# Minibinder edits against an IS200-like transposase domain

The target was a transposase IS200-like domain-containing protein.

Target sequence: MGVTLRTNANIAFQCAYHVVWCPKYRRKVIGGRMERRLKEIIVEVIEEKGAWLIEMETMPDHVHLLVEVDPQYGVHKLVKAIKGRSSRLLREEFPWLRSRLPSLWTNSYFVATVGGAPLSVIKRYVETQKDR

Starting binder: QEKSGNANVSIEELDRLIRAAREEGDEEALRAFEEYKRLKQQGRVSSESIAKYAIAWALFMADLE

Predicted structure:
Amino acid sequence: MGVTLRTNANIAFQCAYHVVWCPKYRRKVIGGRMERRLKEIIVEVIEEKGAWLIEMETMPDHVHLLVEVDPQYGVHKLVKAIKGRSSRLLREEFPWLRSRLPSLWTNSYFVATVGGAPLSVIKRYVETQKDR
Amino acid sequence: QEKSGNANVSIEELDRLIRAAREEGDEEALRAFEEYKRLKQQGRVSSESIAKYAIAWALFMADLE
Repeated sequence: MGVTLRTNANIAFQCAYHVVWCPKYRRKVIGGRMERRLKEIIVEVIEEKGAWLIEMETMPDHVHLLVEVDPQYGVHKLVKAIKGRSSRLLREEFPWLRSRLPSLWTNSYFVATVGGAPLSVIKRYVETQKDR
Repeated sequence: QEKSGNANVSIEELDRLIRAAREEGDEEALRAFEEYKRLKQQGRVSSESIAKYAIAWALFMADLE
């Protein structure tokens, strides 16, 4: 399944990313009600920032997202928004996170572009825009 | 200061990651970094191999913090 091309006022684009990060010290804290809240918060931030969630997988010791984001906003800004809001809300809602960890998330995270749509799909999309 | 990993990693940086994983005794990271290096050298990098490398990188870096 390819990623749908997105547009803004200036250009057509496709900007899908793998994003991976971990709890501090790779602690296995993601589960149960905390996991459900984490997923809700991720969806809320993604929607608020106008990004698109393609896939989400949470494991006890990491989060993996496949997201599409407007390059003018940027994936790094999206990741920071997700990590920041989730850290604040989850530590408030689950006080045991405060007693177990000095901060919820590691400083590091992985971001990589993903080839979402085949080249033929992108070329066809561009060609059809000229016919309008 | 946040650090980020990138799928367009050089062979030199991959060699550094492999050495670090070996020094830490992290067999899972070592295997994943060696496999990704092999795939890059063969020009066979895919979305799946990038995802596997991404997870291994993030887990390895988290263990170092």

All structures and binding effects described here were computed rather than measured.

## 1. S4→Y

The modeled complex suggested that S4→Y tightened binding relative to the starting binder. In the binder's strand, serine had touched only target Y109, whereas tyrosine also reached target H76 on a helix. The larger ring probably buried more surface, and this mutant became the running best.

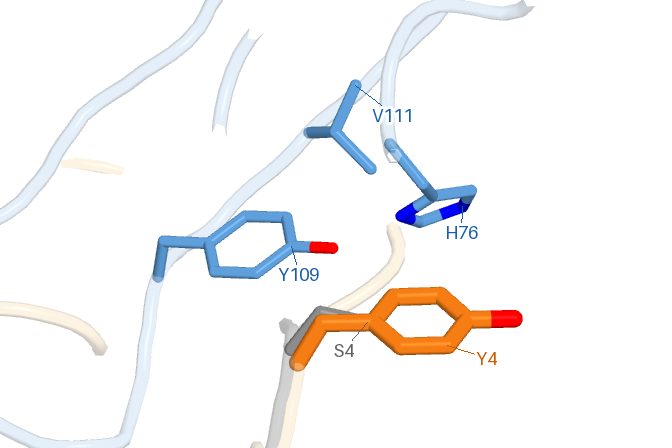
S4→Y with target H76, Y109 and V111, showing the old side chain in gray, the new one in orange and target residues in blue. The close-ups each come from a single predicted structure, whose polar contacts are dashed; some don't hold up in repeat predictions, and the text doesn't count them.

## 2. A62→P

In silico, A62→P lowered affinity sharply. Alanine, in the binder's third helix, had rested against target loop residues C22 and R26, but the mutant could not be placed reliably. Proline lacks a backbone NH and may have distorted the helix at this close contact. The edit was dropped.

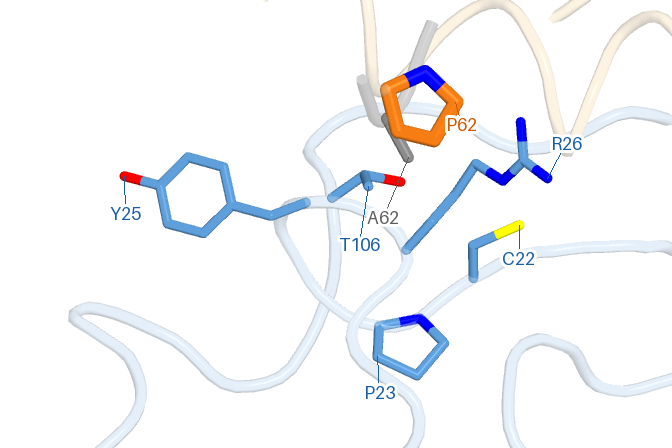
A62→P with target C22, P23, Y25, R26 and T106.

## 3. I50→L and A58→N

Together, I50→L and A58→N were predicted to be a large regression from the running best. In the third helix, I50 had grazed target A112, and A58 had lain against target V20. The mutant had no dependable binding geometry. A larger, polar asparagine may have fitted poorly beside valine, but the edits were not separated. Neither was kept.

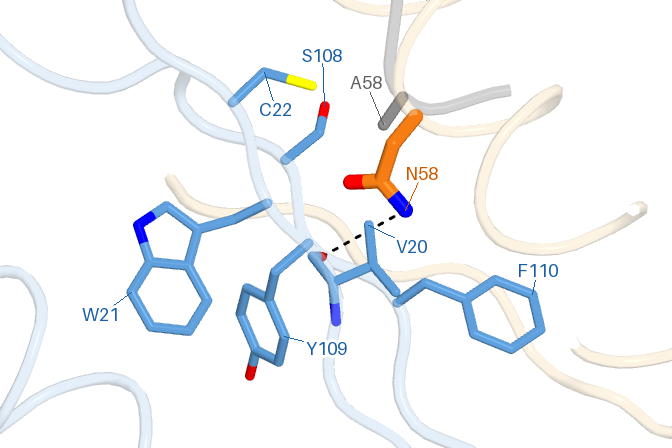
A58→N with target V20, W21, C22, S108, Y109 and F110.

## 4. E2→N and I55→H

With E2→N and I55→H, the modeled complex weakened. Binder loop residue E2 had formed a salt bridge with target K83 and touched N107 and Y109, while I55 in the third helix had contacted target V20. The mutant's placement was uncertain. Losing either the charge or the aliphatic contact could have been responsible, and both edits were discarded.

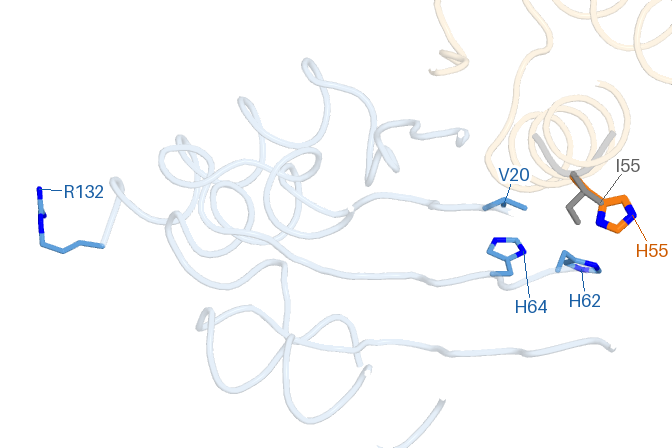
I55→H with target V20, H62, H64 and R132.

## 5. E48→I

When E48→I was made, predicted binding went down. This third-helix glutamate had no persistent target contact, whereas isoleucine met target V121 and I122. Binder E2 and S47 also gained contacts with target K80 and I122, respectively, but binder I55 lost target V20. The new hydrophobic contact may have shifted the helix unfavorably. The edit was rejected.

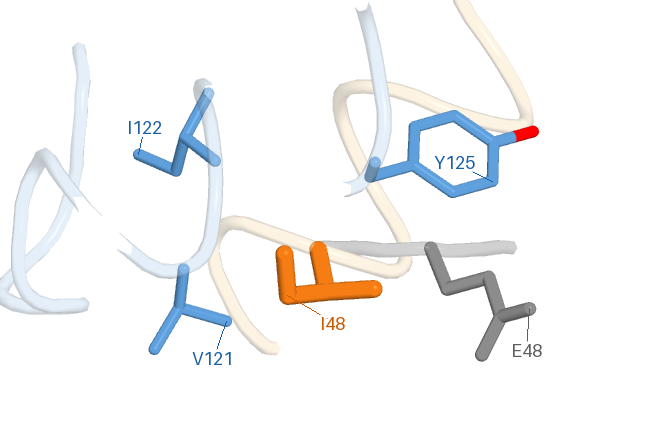
E48→I with target V121, I122 and Y125.

## 6. D26→N and A54→G

There was reason to expect stronger binding with D26→N and A54→G. Binder loop position 26 made no lasting target contact in either form. In the third helix, A54 had lain against target F110, while glycine only brushed V20 and F110. Binder E65 gained contact with target Y25. These changes did not clearly explain the gain or assign it to either edit. Both entered the running best.

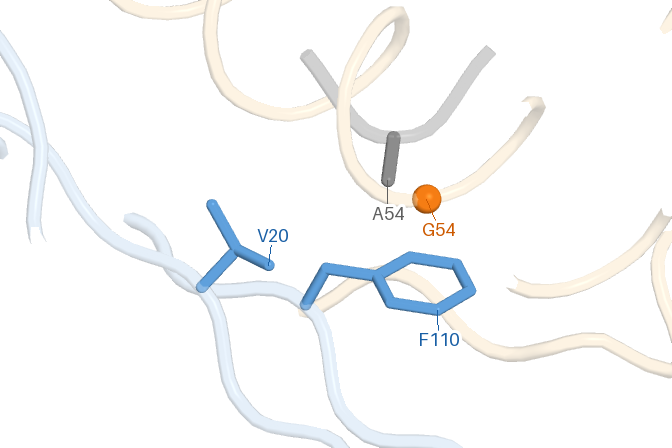
A54→G with target V20 and F110.

## 7. W57→F and D63→P

The model suggested that W57→F with D63→P loosened binding greatly. Both lay in the third helix. Tryptophan had spanned target S108, Y109 and F110, but phenylalanine reached only F110. Proline touched target R26 without aspartate's salt bridge.

Binder S47 gained a hydrogen bond to target H18, but binder K3, Y4 and E65 lost their backbone hydrogen bond to target N107, contact with H76 and salt bridge to K24, respectively. Either edit could have caused this wider disruption, and neither was retained.

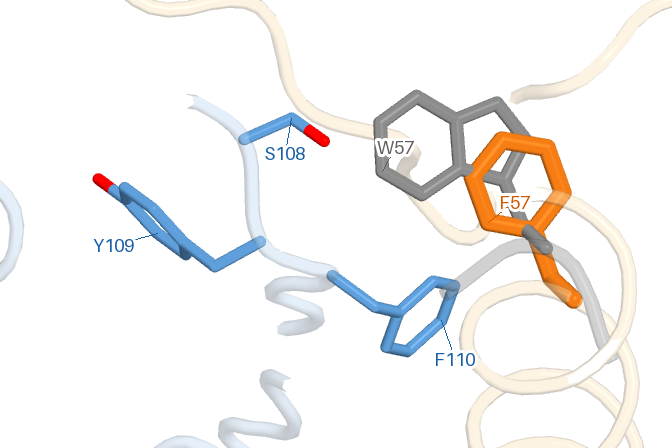
W57→F with target S108, Y109 and F110.

## 8. N6→M and D63→Y

In silico, N6→M with D63→Y reduced affinity substantially. Binder loop position 6 only skimmed target F110 and V111, before and after. Tyrosine lay against target R26 but could not replace the salt bridge. Binder E65 traded target K24 and Y25 for new interactions with N107 and S108, and binder Y4 lost target H76. The missing charge pairs were a plausible cause, although methionine's part was unresolved. Both edits were dropped.

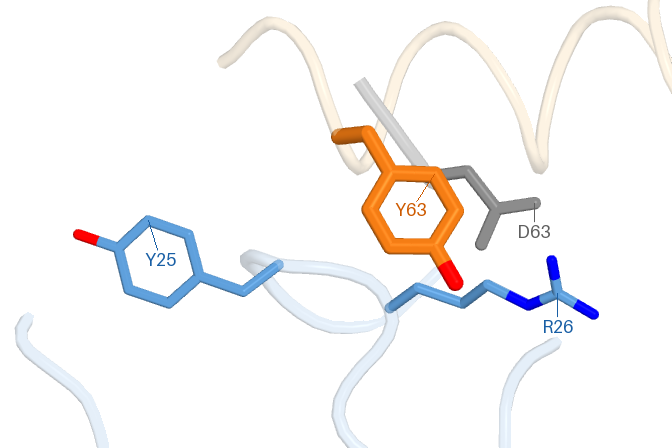
D63→Y with target Y25 and R26.

## 9. W57→Y

W57→Y was a predicted step back from the running best. Like phenylalanine, tyrosine kept target F110 but lost S108 and Y109. This single edit suggested that covering that stretch of target strand took tryptophan's larger, two-ring side chain. Tryptophan stayed.

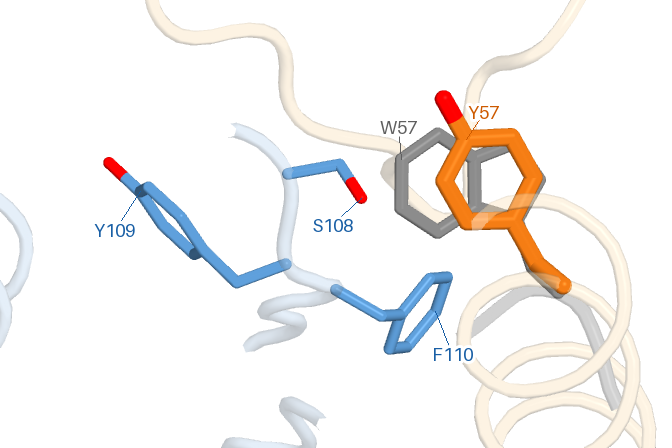
W57→Y with target S108, Y109 and F110.

## 10. E48→D

Owing to E48→D, the computed complex strengthened considerably. Neither acid contacted the target consistently. However, binder S47 gained hydrogen bonds to target H18, including one through the backbone, and binder N8 reached target P118. The benefit therefore appeared indirect, perhaps because the shorter acid let the third helix seat better. This mutant became the running best.

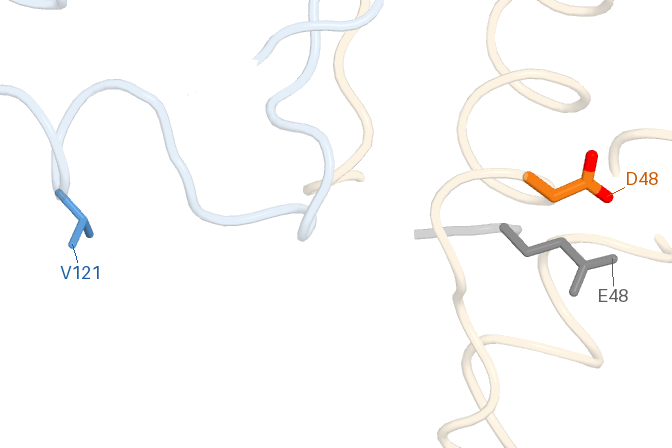
E48→D with target V121.

## 11. E2→Q and E65→P

Making E2→Q and E65→P sent predicted binding far down. Glutamine kept target N107 but lost Y109 and the K83 salt bridge. At the binder's C-terminus, E65 had paired with target K24, touched Y25 and T106, and hydrogen-bonded to the N107 backbone; proline maintained none of this. Binder N8 also lost target P118. Each edit removed a salt bridge, so both probably contributed. Neither was kept.

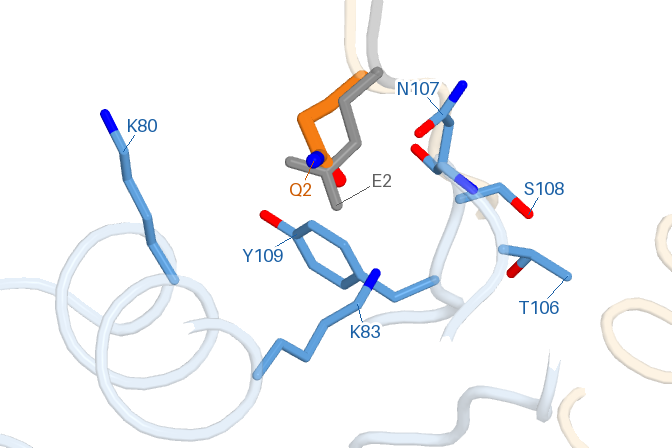
E2→Q with target K80, K83, T106, N107, S108 and Y109.

## 12. E65→I

E65→I alone was expected to make binding much weaker. Like proline, isoleucine held none of glutamate's contacts with target K24, Y25, T106 and N107. These target loops apparently favored a carboxylate able to pair with lysine and accept a hydrogen bond. Glutamate was retained.

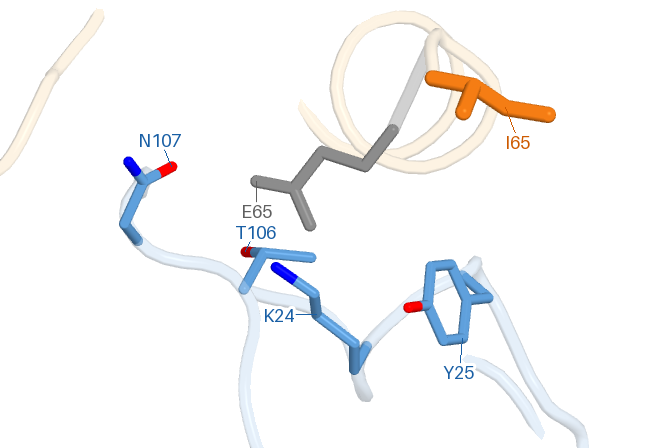
E65→I with target K24, Y25, T106 and N107.

## 13. L59→K

The modeled complex indicated that L59→K tightened binding. In the running best, this third-helix leucine had touched only target R26. Lysine contacted both R26 and target H62, although it brought a positive charge near the arginine. The added contact from its long, flexible chain may have outweighed the repulsion. The edit joined the running best.

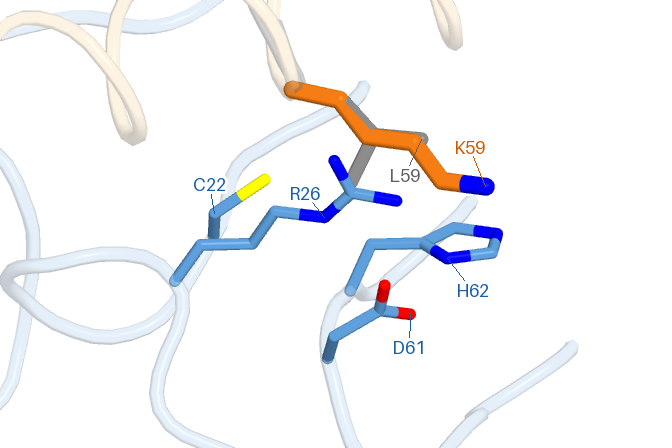
L59→K with target C22, R26, D61 and H62.

## 14. A62→W

In silico, A62→W cut affinity steeply. Alanine had fitted against target C22 and R26, whereas the tryptophan mutant yielded no trustworthy complex. Together with the proline result, this suggested that the site needed a small residue compatible with a helix. Alanine remained.

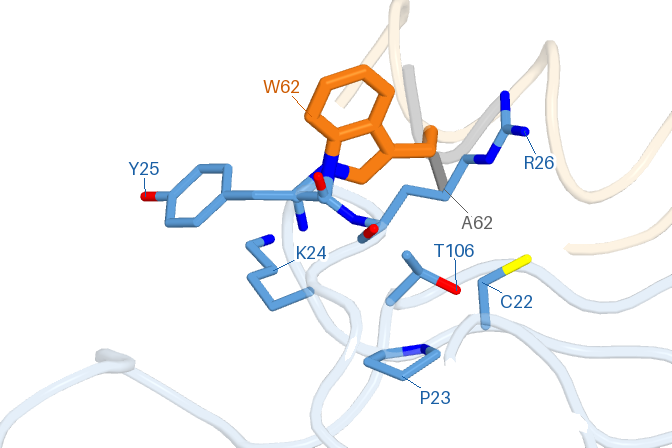
A62→W with target C22, P23, K24, Y25, R26 and T106.

## 15. S47→D

S47→D was predicted to be about level with the running best. In the third helix, aspartate kept a hydrogen bond to target H18 and contact with V114. It lost serine's backbone hydrogen bond to H18 but lay against that histidine and bonded to the target G115 backbone. Binder Q1 gained a backbone hydrogen bond to target N107, while binder A51 lost target H18. Gains and losses seemingly balanced, and serine was kept.

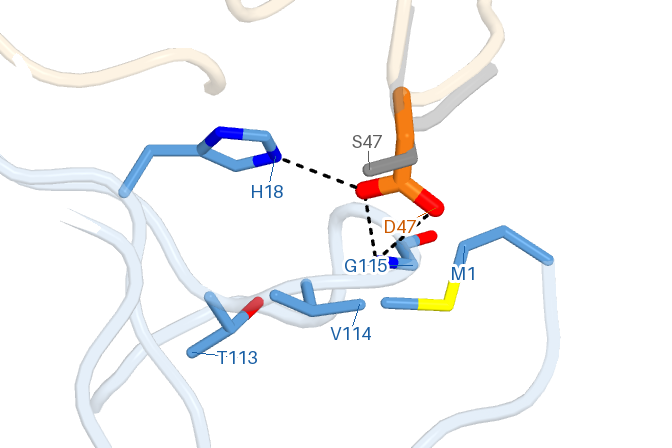
S47→D with target M1, H18, T113, V114 and G115.

## 16. I50→V

With I50→V, the modeled complex stayed about as strong as before. Both side chains contacted target H18 and F110, so isoleucine's extra carbon appeared dispensable. The running best was unchanged.

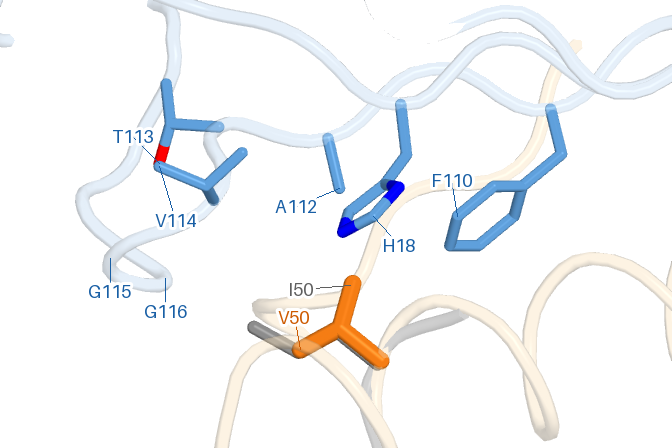
I50→V with target H18, F110, A112, T113, V114, G115 and G116.

## 17. G5→A

When G5→A was introduced into the binder's strand, predicted binding fell. Both residues made backbone hydrogen bonds with target Y109 and V111, so the contacts did not explain the loss. The added methyl may have crowded the strand pairing. Glycine stayed.

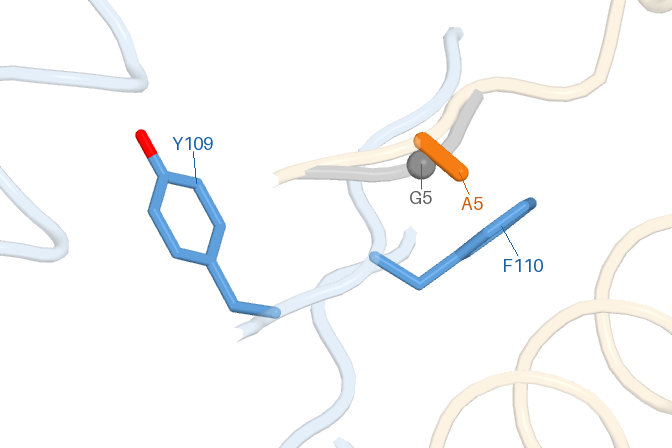
G5→A with target Y109 and F110.

## The best design and the target's preferences

The best design was mutant 13, which carried S4→Y, D26→N, E48→D, A54→G and L59→K. Its interface was modeled with confidence, and its predicted binding was far stronger than that of the starting binder.

Final binder: QEKYGNANVSIEELDRLIRAAREEGNEEALRAFEEYKRLKQQGRVSSDSIAKYGIAWAKFMADLE

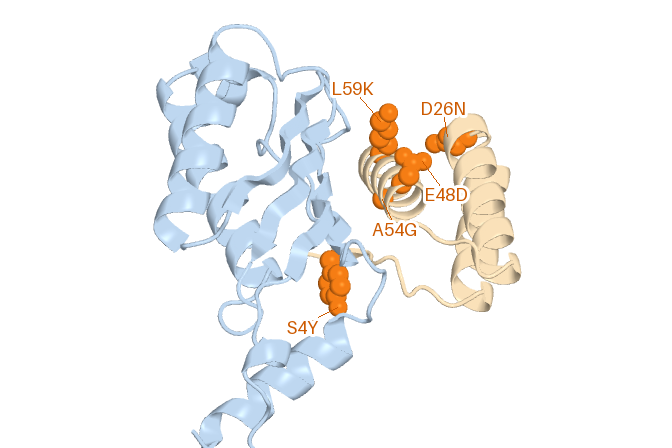
The final complex, with the target in pale blue, the binder in pale orange and side chains that differ from the start as orange spheres.

The predictions favored a binder strand whose K3 and G5 paired through the backbone with target N107, Y109 and V111. Glycine was preferred to alanine at position 5, and tyrosine at position 4 extended the contact to target H76.

Along the binder's third helix, they favored tryptophan at 57 over target S108 to F110, alanine at 62 against target C22 and R26, and lysine at 59 reaching target H62. Binder I55 and A58 covered target V20, and Y53 met target F110, though none was tested alone. Position 47 accepted serine or aspartate as a hydrogen-bonding partner for target H18, and position 50 accepted isoleucine or valine. Aspartate was best at 48 despite making no steady contact.

Binder acids met the target's positive charges: E2 with K83, E28 and D63 with R26, and E65 with K24. Only E65 was tested alone, but every mutant that replaced E2, D63 or E65 had weaker predicted binding. The predictions thus argued against removing those acids, shrinking the ring at 57, placing proline or bulk at 62, or adding a hydrophobic side chain at 48 merely to gain contact.